The target is a DUF4332 domain-containing protein from Candidatus Woesearchaeota.

Target sequence: MNILKINTLAEAEKAMKEIGVSTEGIEQMKKKAIHKVIKLKGLDIRAANILKQQILSIGGDLACSKKASMLKGNKTDAILMGTLKQYEQLIPKLEKQPYGLQKIKEKLKSILI

Starting binder sequence: MSEKEVKKLERKVKKYFGETLEQYYNRYVQSGIGKPFGELTKEELEAALKLVKLHVDFEKANQ

Computed backbone of the complex, before any changes:
Amino acid sequence: MNILKINTLAEAEKAMKEIGVSTEGIEQMKKKAIHKVIKLKGLDIRAANILKQQILSIGGDLACSKKASMLKGNKTDAILMGTLKQYEQLIPKLEKQPYGLQKIKEKLKSILI
Amino acid sequence: MSEKEVKKLERKVKKYFGETLEQYYNRYVQSGIGKPFGELTKEELEAALKLVKLHVDFEKANQ
Repeated sequence: MNILKINTLAEAEKAMKEIGVSTEGIEQMKKKAIHKVIKLKGLDIRAANILKQQILSIGGDLACSKKASMLKGNKTDAILMGTLKQYEQLIPKLEKQPYGLQKIKEKLKSILI
Repeated sequence: MSEKEVKKLERKVKKYFGETLEQYYNRYVQSGIGKPFGELTKEELEAALKLVKLHVDFEKANQ
């Protein structure tokens, strides 16, 4: 076995095509091959904790400080971790949500393009 | 949080997530606070319960 360096959808598609994955299979799976670690700055502390709840439910994660996890303070930085497929699944969960989650939804959409 | 409020939260966690309070904490909260449920200080337990209530309220609002 060997570890692949796949950072873009085009690279994922190429690797999958080389082993004979169908066009339909590539479309279904390519976003699962791209993991992005996203730093989020100045989140409302409740938004960060809700975001963690939501991304965890679909297999990603979010890192924030212990202080933020204890709901101390007003704002926090966070590190969102997941595949592009997980971020695609996250977006509809943020559609009409409080604490500035709408703005995060829009930024996630831009990463998927 | 009172014992009555904790019991109500336990029932809601089971209703919305299908888990006990400890199971839910271990899956969704433990990585942030950094301790197993049984090792929480009183302050940490209070924060954990408040956070779980935030999760429940959010889940309820999305149904």

All structures and binding outcomes described here are computed by a model, and none has been measured.

The first variant carries A47->G in helix 3 of the binder, and the predicted consequence is preserved binding. A47 rests against the target's M70, whereas glycine only grazes S69 and M70. The binder's E43, E44 and L51 gain packing contacts nearby, which may offset the missing methyl group. The starting design remains the current lead.

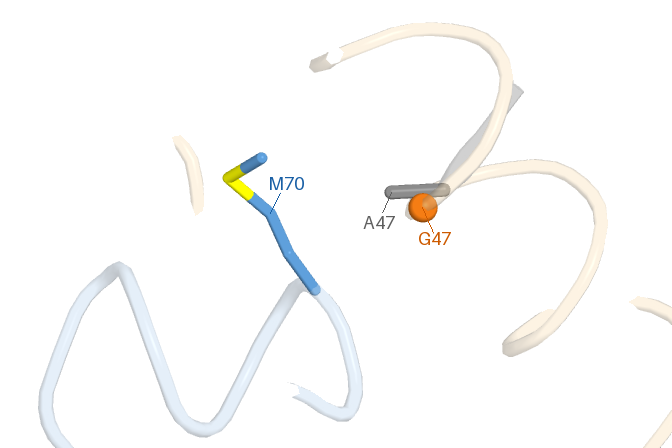
A47->G beside the target's M70, with the old side chain in gray, the new one in orange and target residues in blue. Throughout, dashed lines are the polar contacts of just the one model drawn; the description keeps to bonds found in a majority of the models.

If Y24->F were made in helix 2, binding would probably be about the same. Removing the hydroxyl costs a hydrogen bond to the target's Q53, and the binder's H55 trades its backbone hydrogen bond to Q53 for packing against the target's N49. Those polar contacts appear dispensable, but the mutation offers no gain and is not kept.

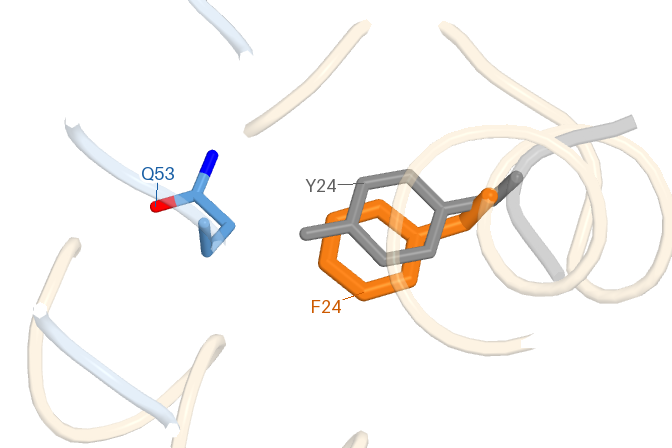
Y24->F and the target's Q53.

With I33->N in helix 2, the binder's predicted hold on the target loosens greatly. Isoleucine lies against the target's M70, and with asparagine the model finds no reliable bound arrangement. A small polar amide is presumably a poor partner for the nonpolar methionine side chain, and I33 stays.

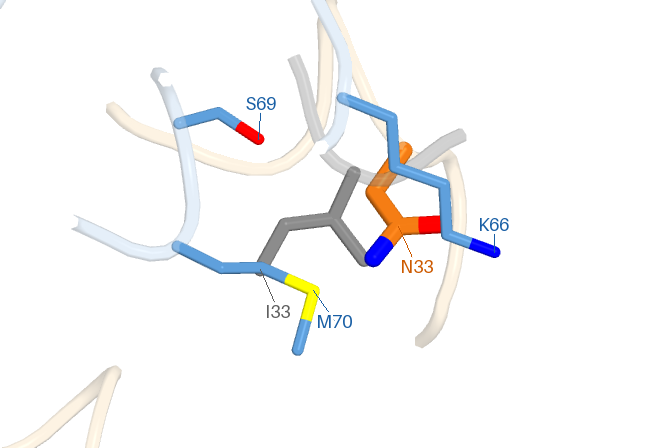
I33->N with the target's K66, S69 and M70.

The combined change A47->Y, L54->S and F58->L, all in helix 3, is predicted to hurt binding severely. In the current lead, A47 meets the target's M70, L54 its R46 and I50, and F58 its I50, Q54 and Q97. The variant cannot be placed on the target with confidence. Tyrosine may crowd M70 and serine may leave a nonpolar patch uncovered, but the effects cannot be separated, and all three mutations are dropped.

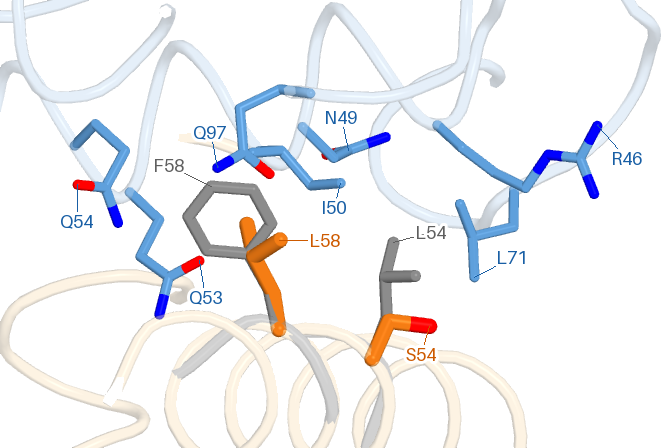
F58->L and L54->S, laid onto the earlier design's pose, near the target's R46, I50, Q54 and Q97.

The computed consequence of L51->F in helix 3 is much weaker binding. Leucine sits against the target's N49 and L71, while phenylalanine yields no dependable complex. Both side chains are hydrophobic, so the likely difficulty is shape, with a broad, rigid ring failing to fit where a branched chain does. Leucine is retained.

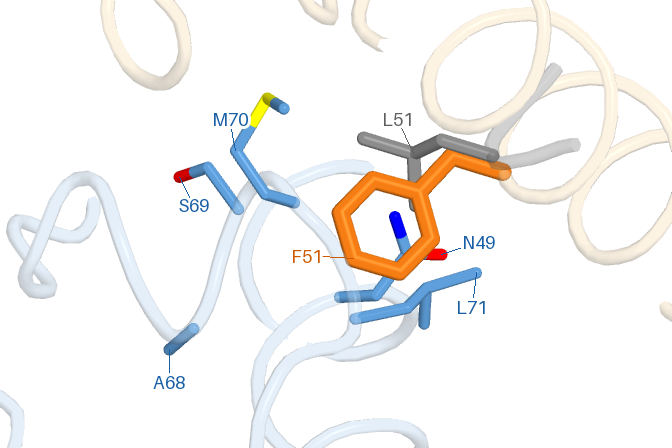
L51->F with the target's N49, S69, M70 and L71.

If E43->F were made in helix 3, binding would probably be compromised. The glutamate both packs against the target's M70 and forms a salt bridge with its K72. Phenylalanine cannot pair with the lysine and hardly reaches the methionine, so it seems to give up a charge interaction without adding useful packing. The current lead is unchanged.

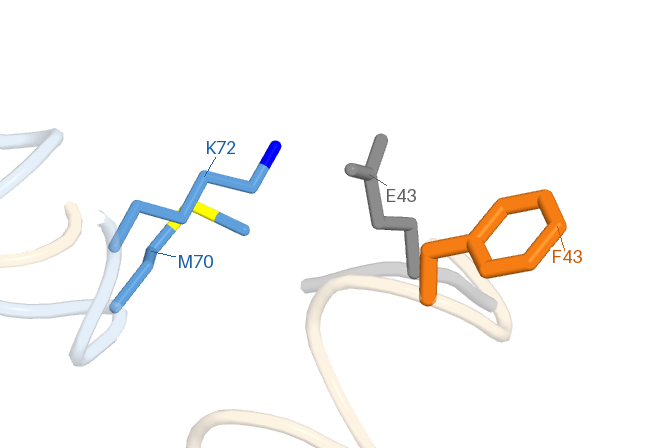
E43->F with the target's M70 and K72.

Once G32->A is present in helix 2, the modelled hold on the target loosens sharply. The backbone of G32 hydrogen-bonds to the target's S69, and the alanine variant has no trustworthy binding geometry. Such a close approach may leave no room for a methyl group, or the backbone may need a conformation that glycine adopts more easily. Glycine stays.

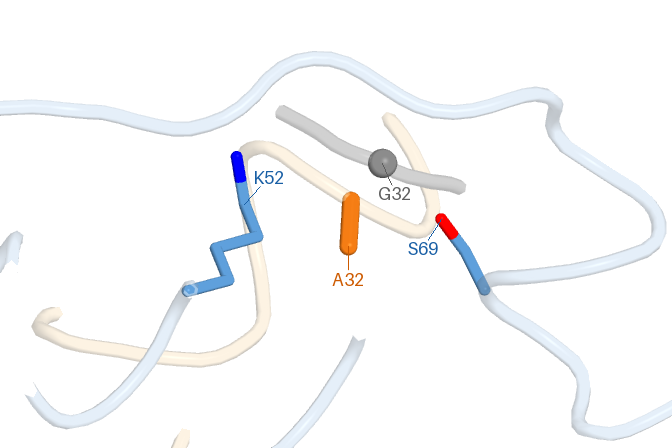
G32->A with the target's K52 and S69.

Together, I33->R, A47->G and L51->V are predicted to hurt binding badly. Arginine keeps the contact with the target's M70 and adds a hydrogen bond to the backbone of S69. Valine still meets the target's N49 and L71, while glycine largely lets go of M70. Elsewhere, the binder's H55 gains a hydrogen bond to the backbone of N49, and its Y28 stops packing against Q53.

These modest shifts do not explain so large a loss. A47->G alone is neutral, which casts suspicion on the other two mutations or on the combination. None is kept.

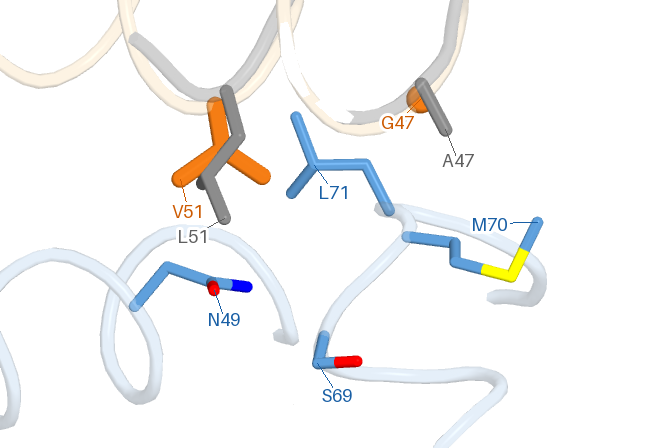
L51->V and A47->G with the target's N49, S69, M70 and L71.

The expected consequence of F58->V in helix 3 is essentially unchanged binding. The ring contacts the target's I50, Q54 and Q97, whereas valine keeps I50 and picks up P98. The binder's H55 also loses its backbone hydrogen bond to the target's Q53. A large aromatic group seems unnecessary at position 58, although valine does not displace the current lead.

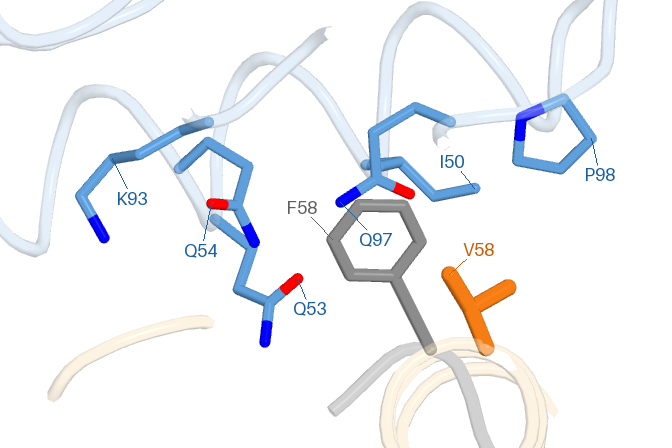
F58->V with the target's I50, Q54, Q97 and P98.

If F17->Y in helix 1 were combined with E43->A and L51->F, binding would probably be severely compromised. In the current lead, F17 only brushes the target's Q53, E43 engages its M70 and K72, and L51 meets its N49 and L71. No convincing complex emerges for the variant. L51->F has that effect by itself, so little can be learned about its companions, and the set is discarded.

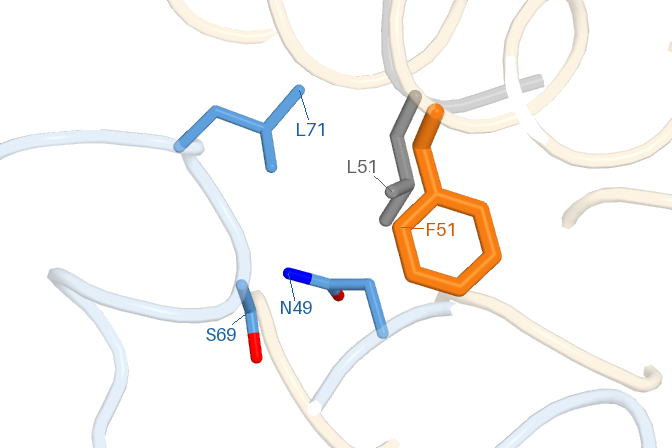
L51->F with the target's N49, S69 and L71.

With H55->L in helix 3, the binder's hold is predicted to tighten. Histidine packs against the target's Q53 and makes a backbone hydrogen bond to it. Leucine keeps the packing and extends it to the target's I50, a natural partner for an aliphatic side chain. That hydrophobic contact plausibly outweighs the accompanying losses, which include the hydrogen bond from the binder's Y24 to Q53 and the contact of its L54 with I50. This variant becomes the current lead.

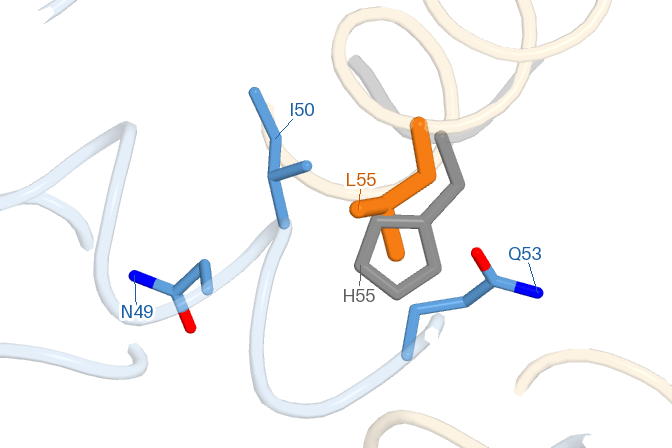
H55->L with the target's N49, I50 and Q53.

The Y28->E change in helix 2 greatly hurts predicted binding. Tyrosine spreads across the target's Q53, L56 and S57, while glutamate reaches only the first two. Replacing a broad ring with a carboxylate probably reduces the covered surface and puts a charge beside a leucine, where it is poorly solvated. Y28 is retained.

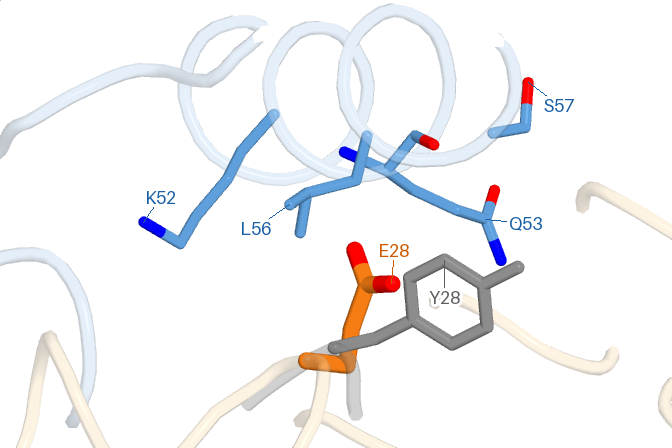
Y28->E with the target's K52, Q53, L56 and S57.

For E44->A in helix 3, the computed consequence is weakened binding. The glutamate lies against the target's K66 and M70 and forms a salt bridge with K66, whereas alanine merely skims M70. An unfavorable approach between the binder's K35 and the target's K66 also disappears, but that relief evidently does not repay the lost charge pair and packing. The mutation is set aside.

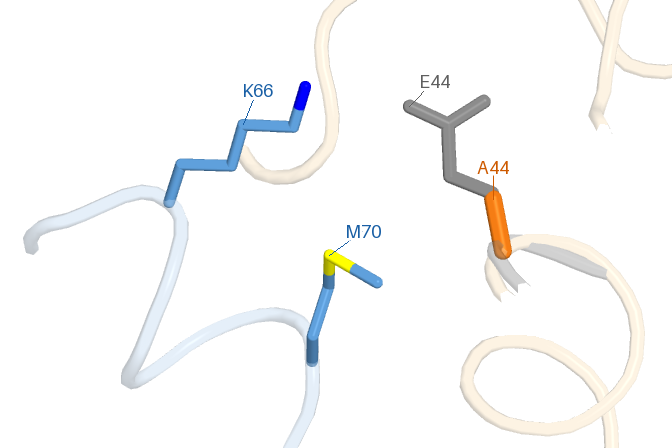
E44->A with the target's K66 and M70.

If Y24->F, E44->A and A61->I were made together, binding would probably be impaired. The binder's residue 24 is marginal to the target's Q53 with either ring, and I61, near the end of helix 3, just reaches the target's K96, where alanine has no lasting contact. The binder's L54 regains the target's I50, and its K35 again no longer sits close to K66. The salt bridge to K66 is lost as before, which may be enough to account for the result. The current lead stands.

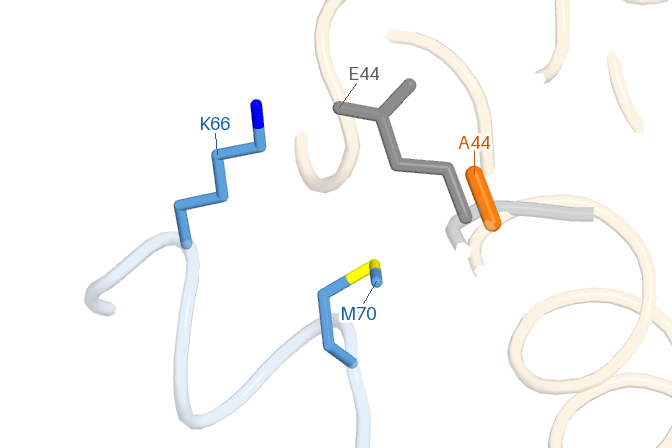
E44->A, one of this variant's three mutations, with the target's K66 and M70.

With V6->I in helix 1, the modelled grip on the target holds steady. Neither side chain makes a persistent contact with the target, and a conservative substitution away from the interface has little means of affecting it. Valine is kept.

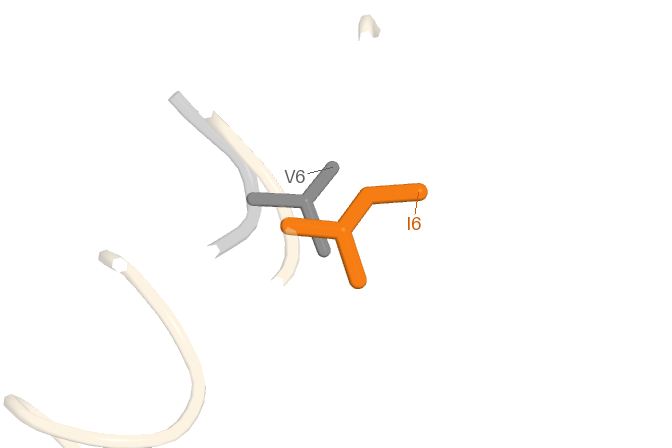
V6->I, with no target residue close enough to be drawn.

The Y24->E change is predicted to be very damaging to binding. Tyrosine and glutamate both make only glancing contact with the target's Q53, so direct contacts do not explain the loss. However, the backbone hydrogen bond from the binder's G32 to the target's S69 disappears. The ring at position 24 may help seat helix 2, a role that phenylalanine could fill and glutamate could not. The variant is dropped.

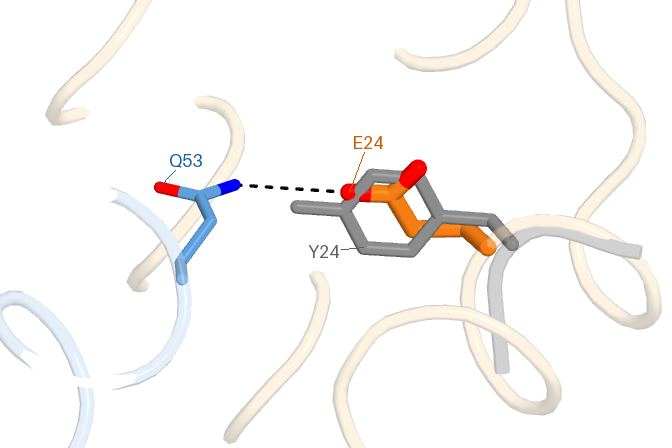
Y24->E and the target's Q53.

The predicted consequence of E39->D, F58->A and A61->I together is much stronger binding. The binder's residue 39 lies in a loop and has no sustained target contact in either form. At position 58, alanine keeps the packing against the target's I50, gives up the ring's packing on Q54 and Q97, and makes a backbone hydrogen bond to Q97. I61 now rests against the target's K96. The binder's N62 gains a hydrogen bond to the backbone of the target's K93, its L54 recovers I50, and its K35 is no longer close to K66.

One reading is that removing the ring lets the end of helix 3 settle closer, so that isoleucine can use the nonpolar stem of K96, which it only grazes in the earlier variant that retains F58. No variant isolates any of these mutations, however, and all three pass into the current lead as a group.

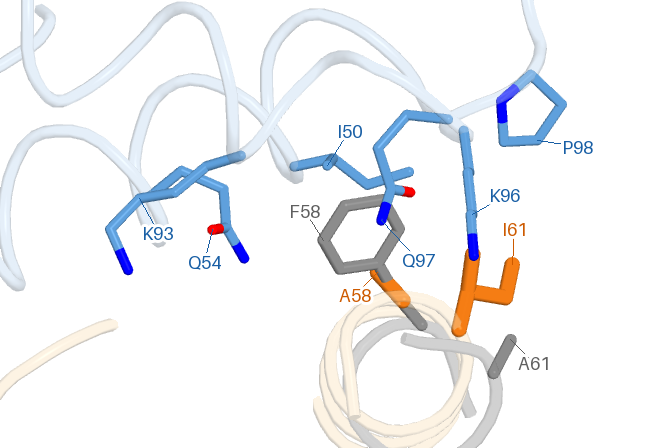
F58->A and A61->I with the target's I50, K93, K96 and Q97.

If Y24->F were added to this current lead, binding would probably be improved. Both rings lie at the fringe of the target's Q53, and the contacts reveal no cause for the gain. The mutation is neutral in the starting design, where the hydroxyl has a hydrogen bond to lose. With that bond already absent since H55->L, a purely nonpolar ring may suit the site better. The mutation is kept.

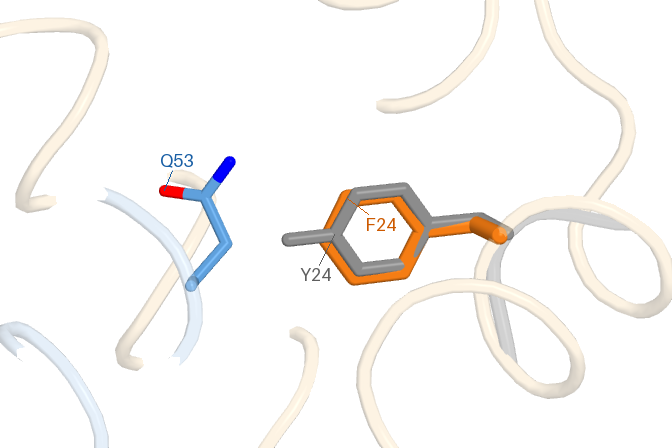
Y24->F and the target's Q53.

This last variant is the best design overall. It carries Y24->F, E39->D, H55->L, F58->A and A61->I, has a confidently modelled interface, and is predicted to bind far better than the starting design.

Final binder sequence: MSEKEVKKLERKVKKYFGETLEQFYNRYVQSGIGKPFGDLTKEELEAALKLVKLLVDAEKINQ

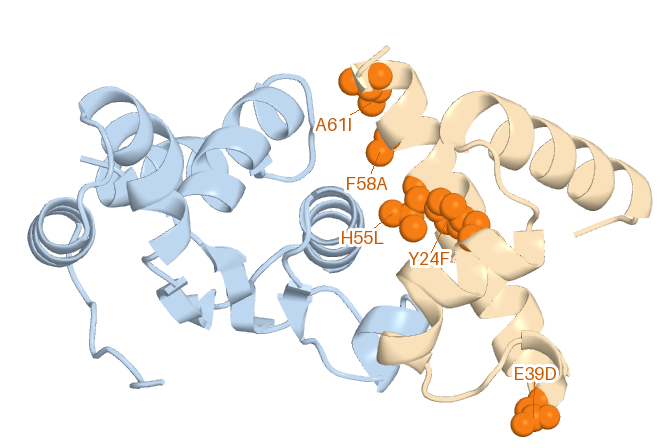
The final complex, with the target in pale blue, the binder in pale orange and the side chains that differ from the start as orange spheres.

Against this target, the predictions favor a closely fitted nonpolar surface with acidic residues at its edge. On helix 2 of the binder, that means an aromatic ring at 24, preferably phenylalanine in the final context, tyrosine at 28 over the target's Q53, L56 and S57, glycine at 32 beside S69, and isoleucine at 33 against M70. The binder's S31 keeps an untested hydrogen bond to the target's K52.

On helix 3, the predictions favor glutamates at 43 and 44 to pair with the target's K72 and K66, and accept alanine or glycine at 47. Leucines at 51, 54 and 55 cover the target's R46, N49, I50, Q53 and L71, although 54 is never varied alone. Alanine at 58 and isoleucine at 61 are supported only as part of a group, and accompany the binder's N62 in engaging the target's K93, K96 and Q97.

The changes to avoid, on these predictions, are glutamate at binder positions 24 or 28, even a methyl side chain at 32, a small polar residue at 33, an aromatic ring at 51, and the loss of either salt-bridging glutamate.